# Side-chain swaps in an antibody Fv modelled against ribosomal protein eL33

The starting design was an antibody Fv modelled on large ribosomal subunit protein eL33 of Tetrahymena thermophila. All structures and effects came from comparing computed predictions, not from measurement.

Target: MAKTSTSPVAPTRLWVKAAFTGFRRSKHTQNSNQALLKLQNVNTKEDVAFYQGKRVVYIYKGQKKNGSNYRTIWGRIGKAHGNNGVAVARFAHNLPPQAIGSVLRVMLYPNRA

Starting design: VH: QVQLVQSGAEVKKPGASVKVSCKASGYTFTDYAMHWVRQAPGQGLEWMGYIYISRGDTKYNEKFKGKATMTSDTSASTAYMELSSLRSDDTAVYYCAREDYYIEALDYWGQGTTVTVSS VL: DIVMTQSPSTLSASVGDRVTITCKASQSVLKDLAWYQQKPGKAPKLLISDASNLESGVPSRFSGSGSGTEFTLTISSLQPDDFATYFCQQYWDESRTFGQGTKLEIK

Computed backbone of the complex, before any changes:
């Protein structure tokens, strides 16, 4: 393990970034509800484990609604996919394919009540 | 309307300290981070660091660790940046700027505070 | 730190011209890039976030594009109010960095 602590260095941000690289596919099913996320500064399967269960959000600009131009799709980090710091995430609504390449936020702390 | 109003210009001698203030209005101060950016005369923008107001967590540009101290007073909706052991090359305009939670870019800026360090 | 390099450093143009300013990152910042406009004696003003999202109140002649390591700011038809210095800034890393700036001057 290359880390110098028991967990990734806690950034001052309340979240870390991830890249949405595509949807998970399997031999038996097409799983558009499972997104592959490359976690920022996470390079091993063991490091992914720290993020399992953390909330993740896709934020995008949409038509104005409730006084805001910004919309969200929330999900959660699941298990590692491979050995290179990629995790599978499940979202409340499938991410649109045009979101591939977008930056997502993985929350480090429980949301406030 | 979101507004950031900074304290007035300062003239200091080498070795002194200065504390620049940035008073926020028109939004919930504790929901946002405040950044500090400097601009030396005729130069570009240089990011100094930020403070997440709600938690008090700070991140400094390595260049300014030990030089700058960023704090806030939530009851006054005011962010502060203190520069210690001033040198002539600390002469610059210092800006506060708000980071929007959703876009992370610096969406509102203070008017700037000129700090001049001369003998 | 992620180094942001702008080109050109100075650009001379006439009213009505289409101008393009580029910003290159030393490593991928995905779409975490902003563009700012600064006029002499004034604070910077946010024009574009997320590489291509035009901020409210910014004229539609401004546009941004790019992702990863290369980004452009384009002004489709230059107006007198657009002569200023332009900065890119990455926010992929917690330690933000600005490009060195591009001064847009009247020809």
């Amino acid at each position: 393990m290359a880390k110098t602590s028991t967990s990734p260095v806690a950034p001052t941000r309340l979240w870390v970034k991830a890249a949405f690289t595509g949807f998970r596919r399997s031999k038996h099913t097409q799983n558009s509800n499972q997104a592959l996320l490359k976690l920022q500064n996470v390079n091993t399967k063991e490091d992914v484990a720290f993020y399992q269960g953390k909330r993740v959000v896709y934020i995008y600009k949409g038509q104005k609604k409730n006084g805001s131009n910004y919309r969200t799709i929330w999900g959660r980090i699941g298990k590692a996919h491979g050995n290179n710091g990629v995790a599978v995430a499940r979202f409340a609504h499938n991410l649109p394919p045009q979101a591939i390449g977008s930056v997502l936020r993985v929350m480090l702390y429980p949301n406030r009540a | 309307q979101v507004q950031l109003v900074q304290s007035g210009a300062e003239v200091k001698k080498p070795g002194a300290s200065v504390k620049v203030s940035c008073k926020a209005s028109g939004y919930t101060f504790t929901d946002y981070a405040m950044h500090w950016v400097r601009q030396a005369p005729g130069q570009g923008l240089e990011w100094m660091g930020y403070i997440y107001i709600s938690r008090g967590d700070t991140k400094y540009n390595e260049k300014f660790k030990g030089k700058a101290t960023m704090t806030s007073d939530t009851s006054a909706s005011t962010a502060y940046m203190e520069l210690s052991s001033l040198r002539s090359d600390d002469t610059a305009v210092y800006y506060c700027a708000r980071e929007d939670y959703y876009i992370e870019a610096l969406d509102y800026w203070g008017q700037g505070t000129t700090v001049t360090v001369s003998s | 730190d992620i180094v942001m390099t702008q080109s050109p450093s100075t650009l001379s143009a006439s009213v009505g011209d289409r101008v393009t300013i580029t910003c290159k990152a030393s490593q991928s910042v995905l779409k975490d890039l902003a563009w700012y406009q600064q006029k002499p004696g004034k604070a910077p003003k946010l024009l574009i976030s997320d590489a291509s999202n035009l901020e409210s109140g910014v004229p539609s002649r401004f546009s941004g594009s790019g992702s990863g390591t290369e980004f452009t700011l384009t002004i489709s038809s230059l107006q007198p109010d657009d002569f200023a210095t332009y900065f890119c800034q990455q926010y992929w890393d917690e330690s933000r960095t600005f490009g060195q700036g591009t001064k847009l001057e009247i020809k």

Numbering ran sequentially along each chain, not by an antibody scheme. Heavy CDR3 and light CDR1 and CDR3 covered a basic face bearing target Arg13, Lys17 and Arg105, while heavy CDR2 lay along the target loop from Thr12 to Leu14. Each mutant was compared with the reference, the best design so far, and its swaps were kept only if it improved on it.

1. Heavy E104D, light W92F and light R96W were combined. Heavy Glu104 had formed salt bridges with target Arg13 and Lys17, light Trp92 had rested on target Lys17, Gln40 and Val103, and light Arg96 had lain near target Arg13. Predicted affinity fell far below that of the reference. No reliable pose emerged, and no single swap could be blamed.

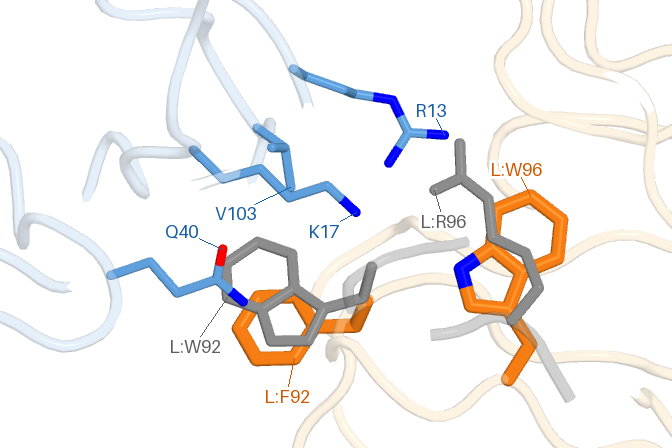
Light W92F and R96W with target Arg13, Lys17, Gln40 and Val103 (old side chains gray, new orange, target blue). Only one of the repeated predictions is pictured each time, with dashes for its possible hydrogen bonds; only those that persist from model to model count as bonds in the text.

2. Heavy Y50Q, heavy I103V and light W92V replaced residues that had touched, respectively, target Thr12, Tyr70 and the patch around Lys17. Put simply, the mutant was predicted to stick less tightly. Heavy Val103 still met target Tyr70, but heavy Gln50 made no lasting contact and light Val92 kept only a backbone hydrogen bond. Lost aromatic packing at either position may have been responsible.

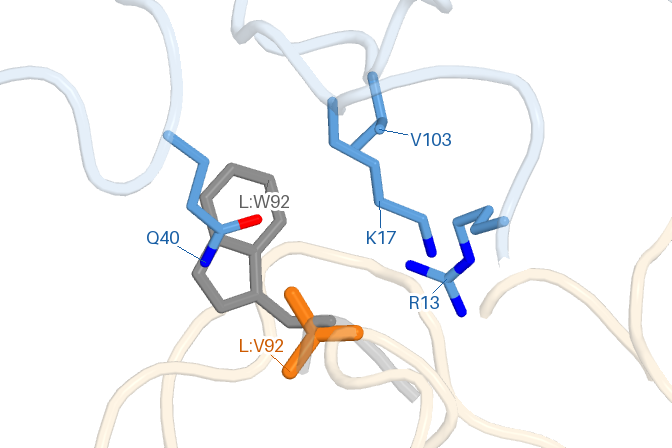
Light W92V with target Arg13, Lys17, Gln40 and Val103.

3. Heavy R55V and Y101E replaced an arginine lying against target Leu14 and a tyrosine whose backbone bonded to target Arg105. Swapped into the reference, they left predicted binding about the same. The pose shifted, heavy Val55 made backbone hydrogen bonds to target Ser5 and Ser7, and heavy Glu101 kept the existing bond. Gains may have offset losses elsewhere.

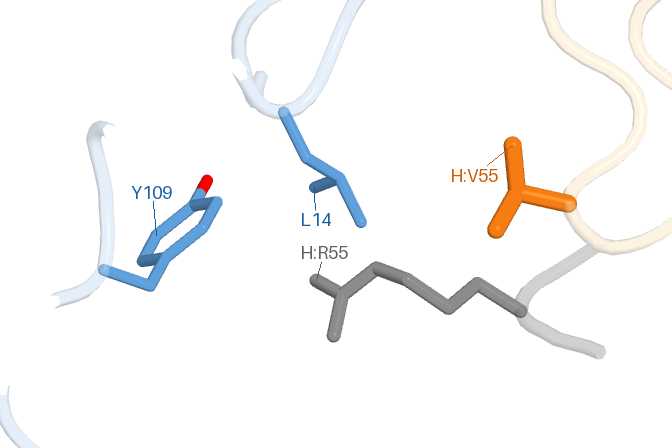
Heavy R55V with target Leu14 and Tyr109.

4. Light W92Y alone replaced the tryptophan covering target Lys17, Gln40 and Val103. Computed affinity dropped sharply. Tyrosine touched the same three residues, but the Fv shifted and heavy Glu104 lost its salt bridge to target Arg13. In this background, the larger ring may have steadied the pose.

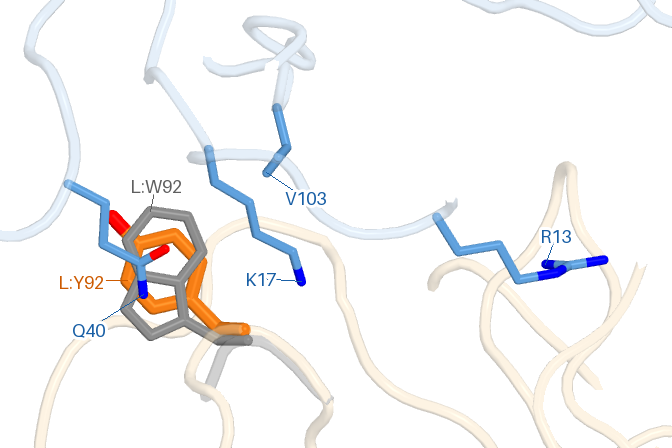
Light W92Y with target Arg13, Lys17, Gln40 and Val103.

5. Heavy Y101E alone changed the residue bonded through its backbone to target Arg105. The mutant was expected to stick much as before. The bond survived, probably because a main-chain contact asks little of the side chain.

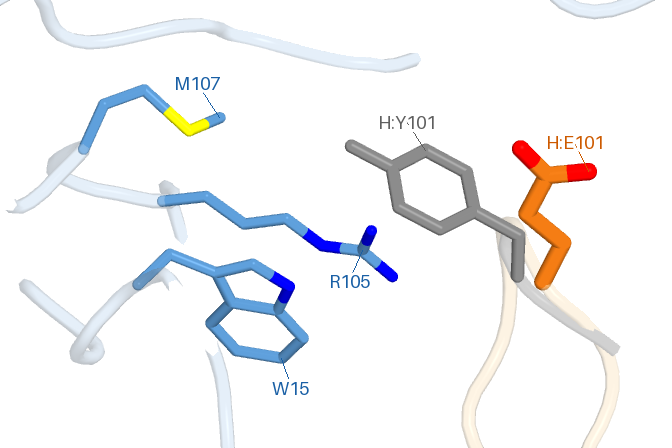
Heavy Y101E with target Trp15, Arg105 and Met107.

6. Heavy Y102I accompanied light E94T. The tyrosine had lain against target Ile59 and Tyr70, and the glutamate along target Pro11 to Arg13. Together the swaps hardly altered modelled binding. Heavy Ile102 still reached target Tyr70, whereas light Thr94 had no stable partner. In a shifted pose, heavy Glu99 took over the salt bridge to target Arg13 from heavy Glu104, perhaps compensating.

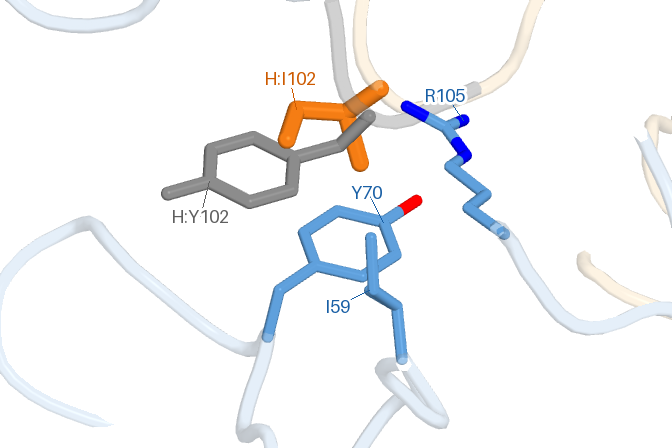
Heavy Y102I with target Ile59, Tyr70 and Arg105.

7. Heavy Y102I and light W92Y changed the rings contacting target Tyr70 and Val103, respectively. Predicted affinity decreased greatly. There was no dependable pose to interpret, although the loss resembled that from light W92Y alone.

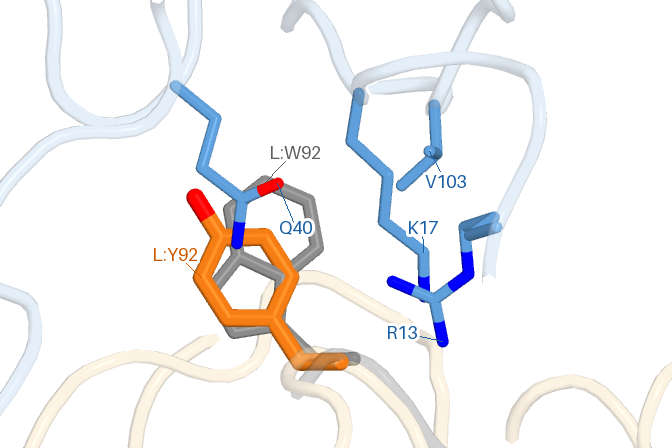
Light W92Y beside target Arg13, Lys17, Gln40 and Val103.

8. Heavy E99L, at a position without steady target contact, was paired with light W92Y, over target Lys17, Gln40 and Val103. This Fv was predicted to stick far less tightly. Its placement was uncertain, and because light W92Y alone had caused a large loss, the leucine's contribution remained unknown.

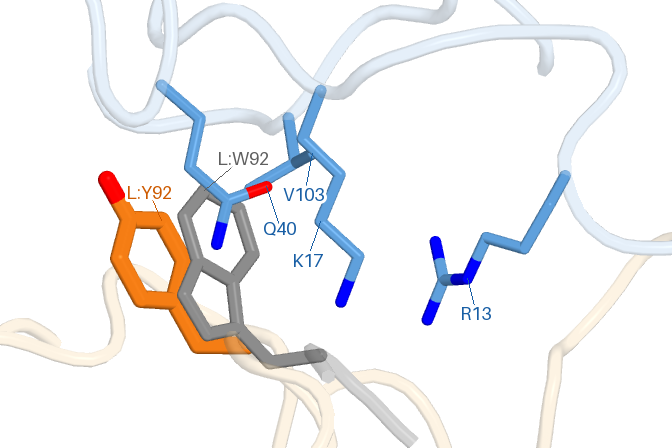
Light W92Y near target Arg13, Lys17, Gln40 and Val103.

9. Heavy K59H replaced a lysine that had only grazed target Thr12. In the reference, this swap made little difference to computed binding. Histidine settled against target Pro11 while light Glu94 lost that contact, suggesting an even trade at the interface rim.

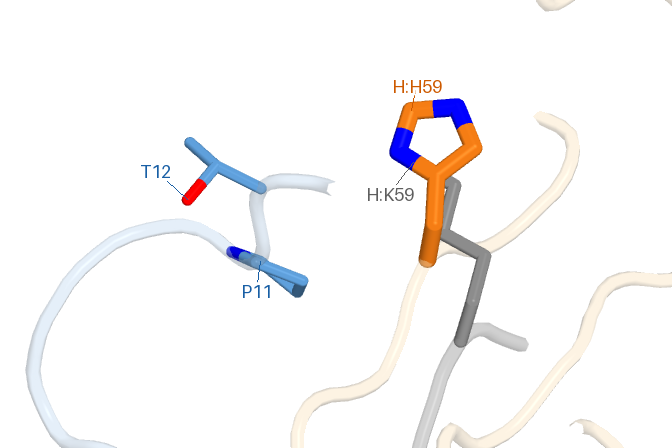
Heavy K59H with target Pro11 and Thr12.

10. Light D32Y replaced an aspartate that had formed a salt bridge with target Lys17 and touched target Val103. Modelled affinity fell steeply. No trustworthy pose remained; lost charge pairing and crowding by the ring were both plausible causes.

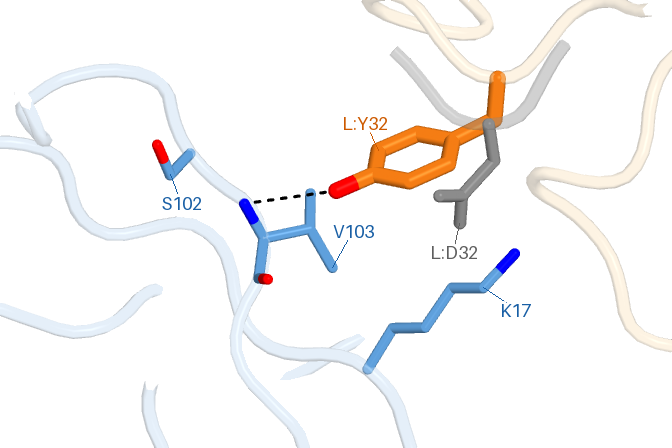
Light D32Y with target Lys17, Ser102 and Val103.

11. Light R96Y replaced the arginine close to target Arg13. The mutant was predicted to stick more tightly and became the reference. Light Tyr96 and heavy Tyr50 now hydrogen-bonded to target Arg13, and heavy Glu99 formed a salt bridge with it. Exchanging a repelling charge for a polar partner probably let that arginine settle. Tryptophan, tried here in mutant 1, lacked the hydroxyl, but its effect had not been isolated.

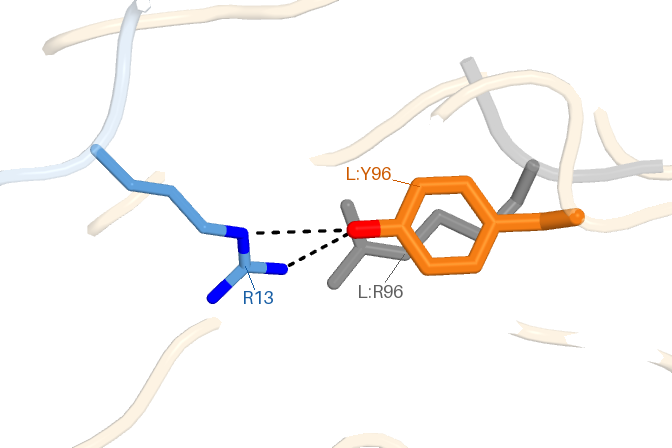
Light R96Y with target Arg13.

12. Heavy Y102F removed the hydroxyl from the ring against target Ile59 and Tyr70. Introduced into the new reference, it impaired predicted binding. Phenylalanine retained target Ile59 but lost Tyr70. The isoleucine tolerated in mutant 6 had done the reverse, suggesting that target Tyr70 was the more valuable partner.

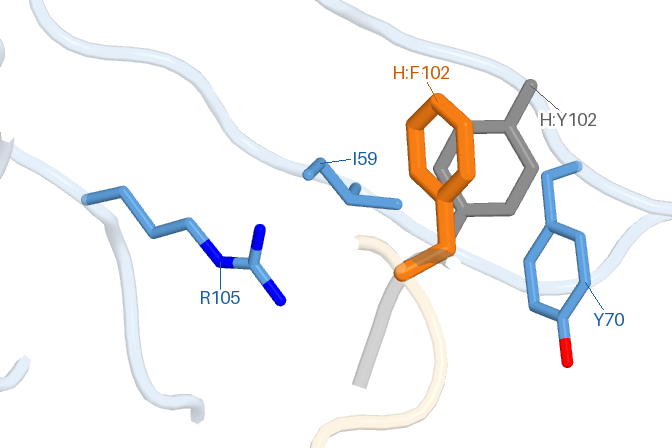
Heavy Y102F with target Ile59, Tyr70 and Arg105.

13. Heavy E104T replaced the glutamate that had bridged target Arg13 and Lys17 and touched target Trp15. Computed affinity decreased slightly. The short, neutral threonine kept only the tryptophan contact. A new salt bridge from light Glu94 to target Arg13 may have softened the loss.

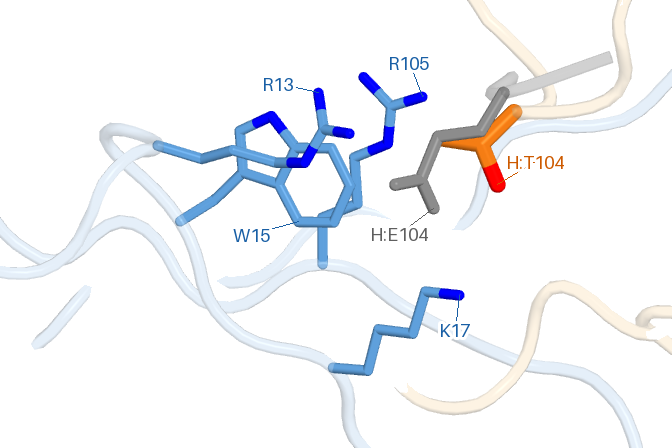
Heavy E104T with target Arg13, Trp15, Lys17 and Arg105.

14. Light L30Y and W92Y replaced a leucine on target Ala19 and Val103 and the tryptophan on target Lys17, Gln40 and Val103. The mutant was expected to stick more tightly and became the reference. Both tyrosines preserved those contacts, and light Lys31 gained hydrogen bonds to the backbone of target Ile100 and Gly101. Light Tyr92, previously costly, may have been accommodated by light Tyr30 or by the inherited light Tyr96. Neither new swap could be credited alone.

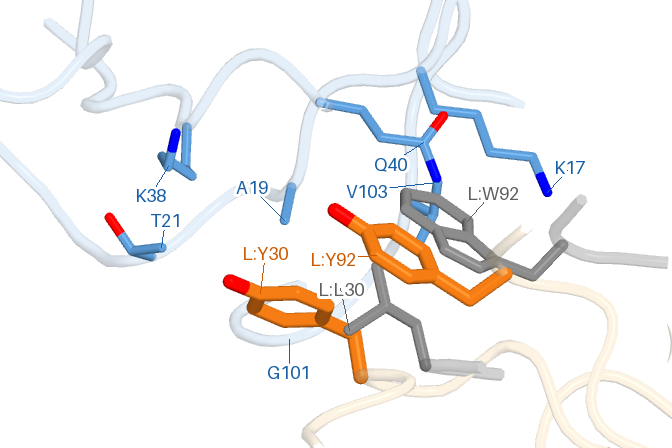
Light L30Y and W92Y with target residues including Lys17, Ala19, Gln40, Gly101 and Val103.

15. Heavy D31S, heavy S54G and light S95P changed residues with no persistent target contact. Swapped into the reference, they boosted predicted binding and were kept. None of the new residues engaged the target steadily, so contacts did not explain the gain. Glycine or proline might have favored the bound loop shapes.

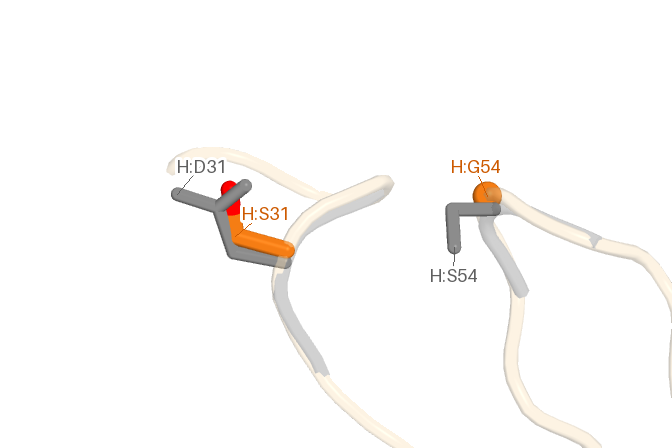
Heavy D31S and S54G, with no target residue near enough to draw.

The best design was mutant 15, carrying heavy D31S and S54G and light L30Y, W92Y, S95P and R96Y. It was predicted to bind far better than the start, with a confidently modelled interface.

Final design: VH: QVQLVQSGAEVKKPGASVKVSCKASGYTFTSYAMHWVRQAPGQGLEWMGYIYIGRGDTKYNEKFKGKATMTSDTSASTAYMELSSLRSDDTAVYYCAREDYYIEALDYWGQGTTVTVSS VL: DIVMTQSPSTLSASVGDRVTITCKASQSVYKDLAWYQQKPGKAPKLLISDASNLESGVPSRFSGSGSGTEFTLTISSLQPDDFATYFCQQYYDEPYTFGQGTKLEIK

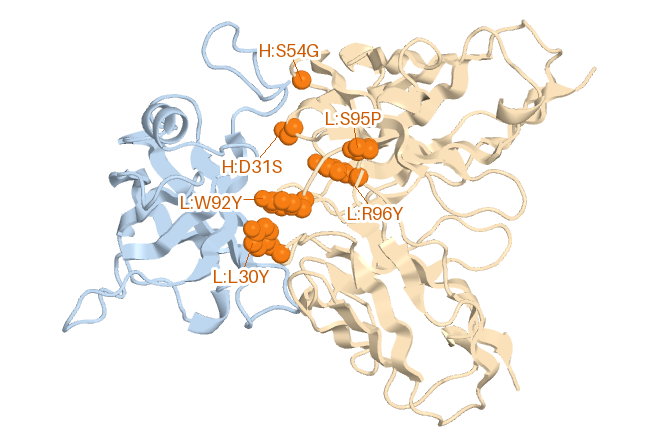
The final complex, with the target pale blue, the Fv pale orange and side chains changed from the start as orange spheres.

Overall, the predictions favored acidic and hydrogen-bonding partners for the target's positive charges. Target Arg13 was surrounded by heavy Glu99, Glu104, Tyr50 and Tyr52 and by light Tyr96, while target Lys17 paired with light Asp32 and heavy Glu104. They also favored aromatic rings at light 30 and 92 over target Val103, light Lys31 bonded to the nearby target backbone, and a side chain at heavy 102 that reached target Tyr70. Heavy 55, 59 and 101 tolerated the swaps tried. The predictions argued against a positive charge at light 96, a bulky neutral residue at light 32, phenylalanine at heavy 102 and, mildly, losing the acid at heavy 104. Replacing light Trp92 was favored only with tyrosine, and only alongside light Tyr30 and Tyr96.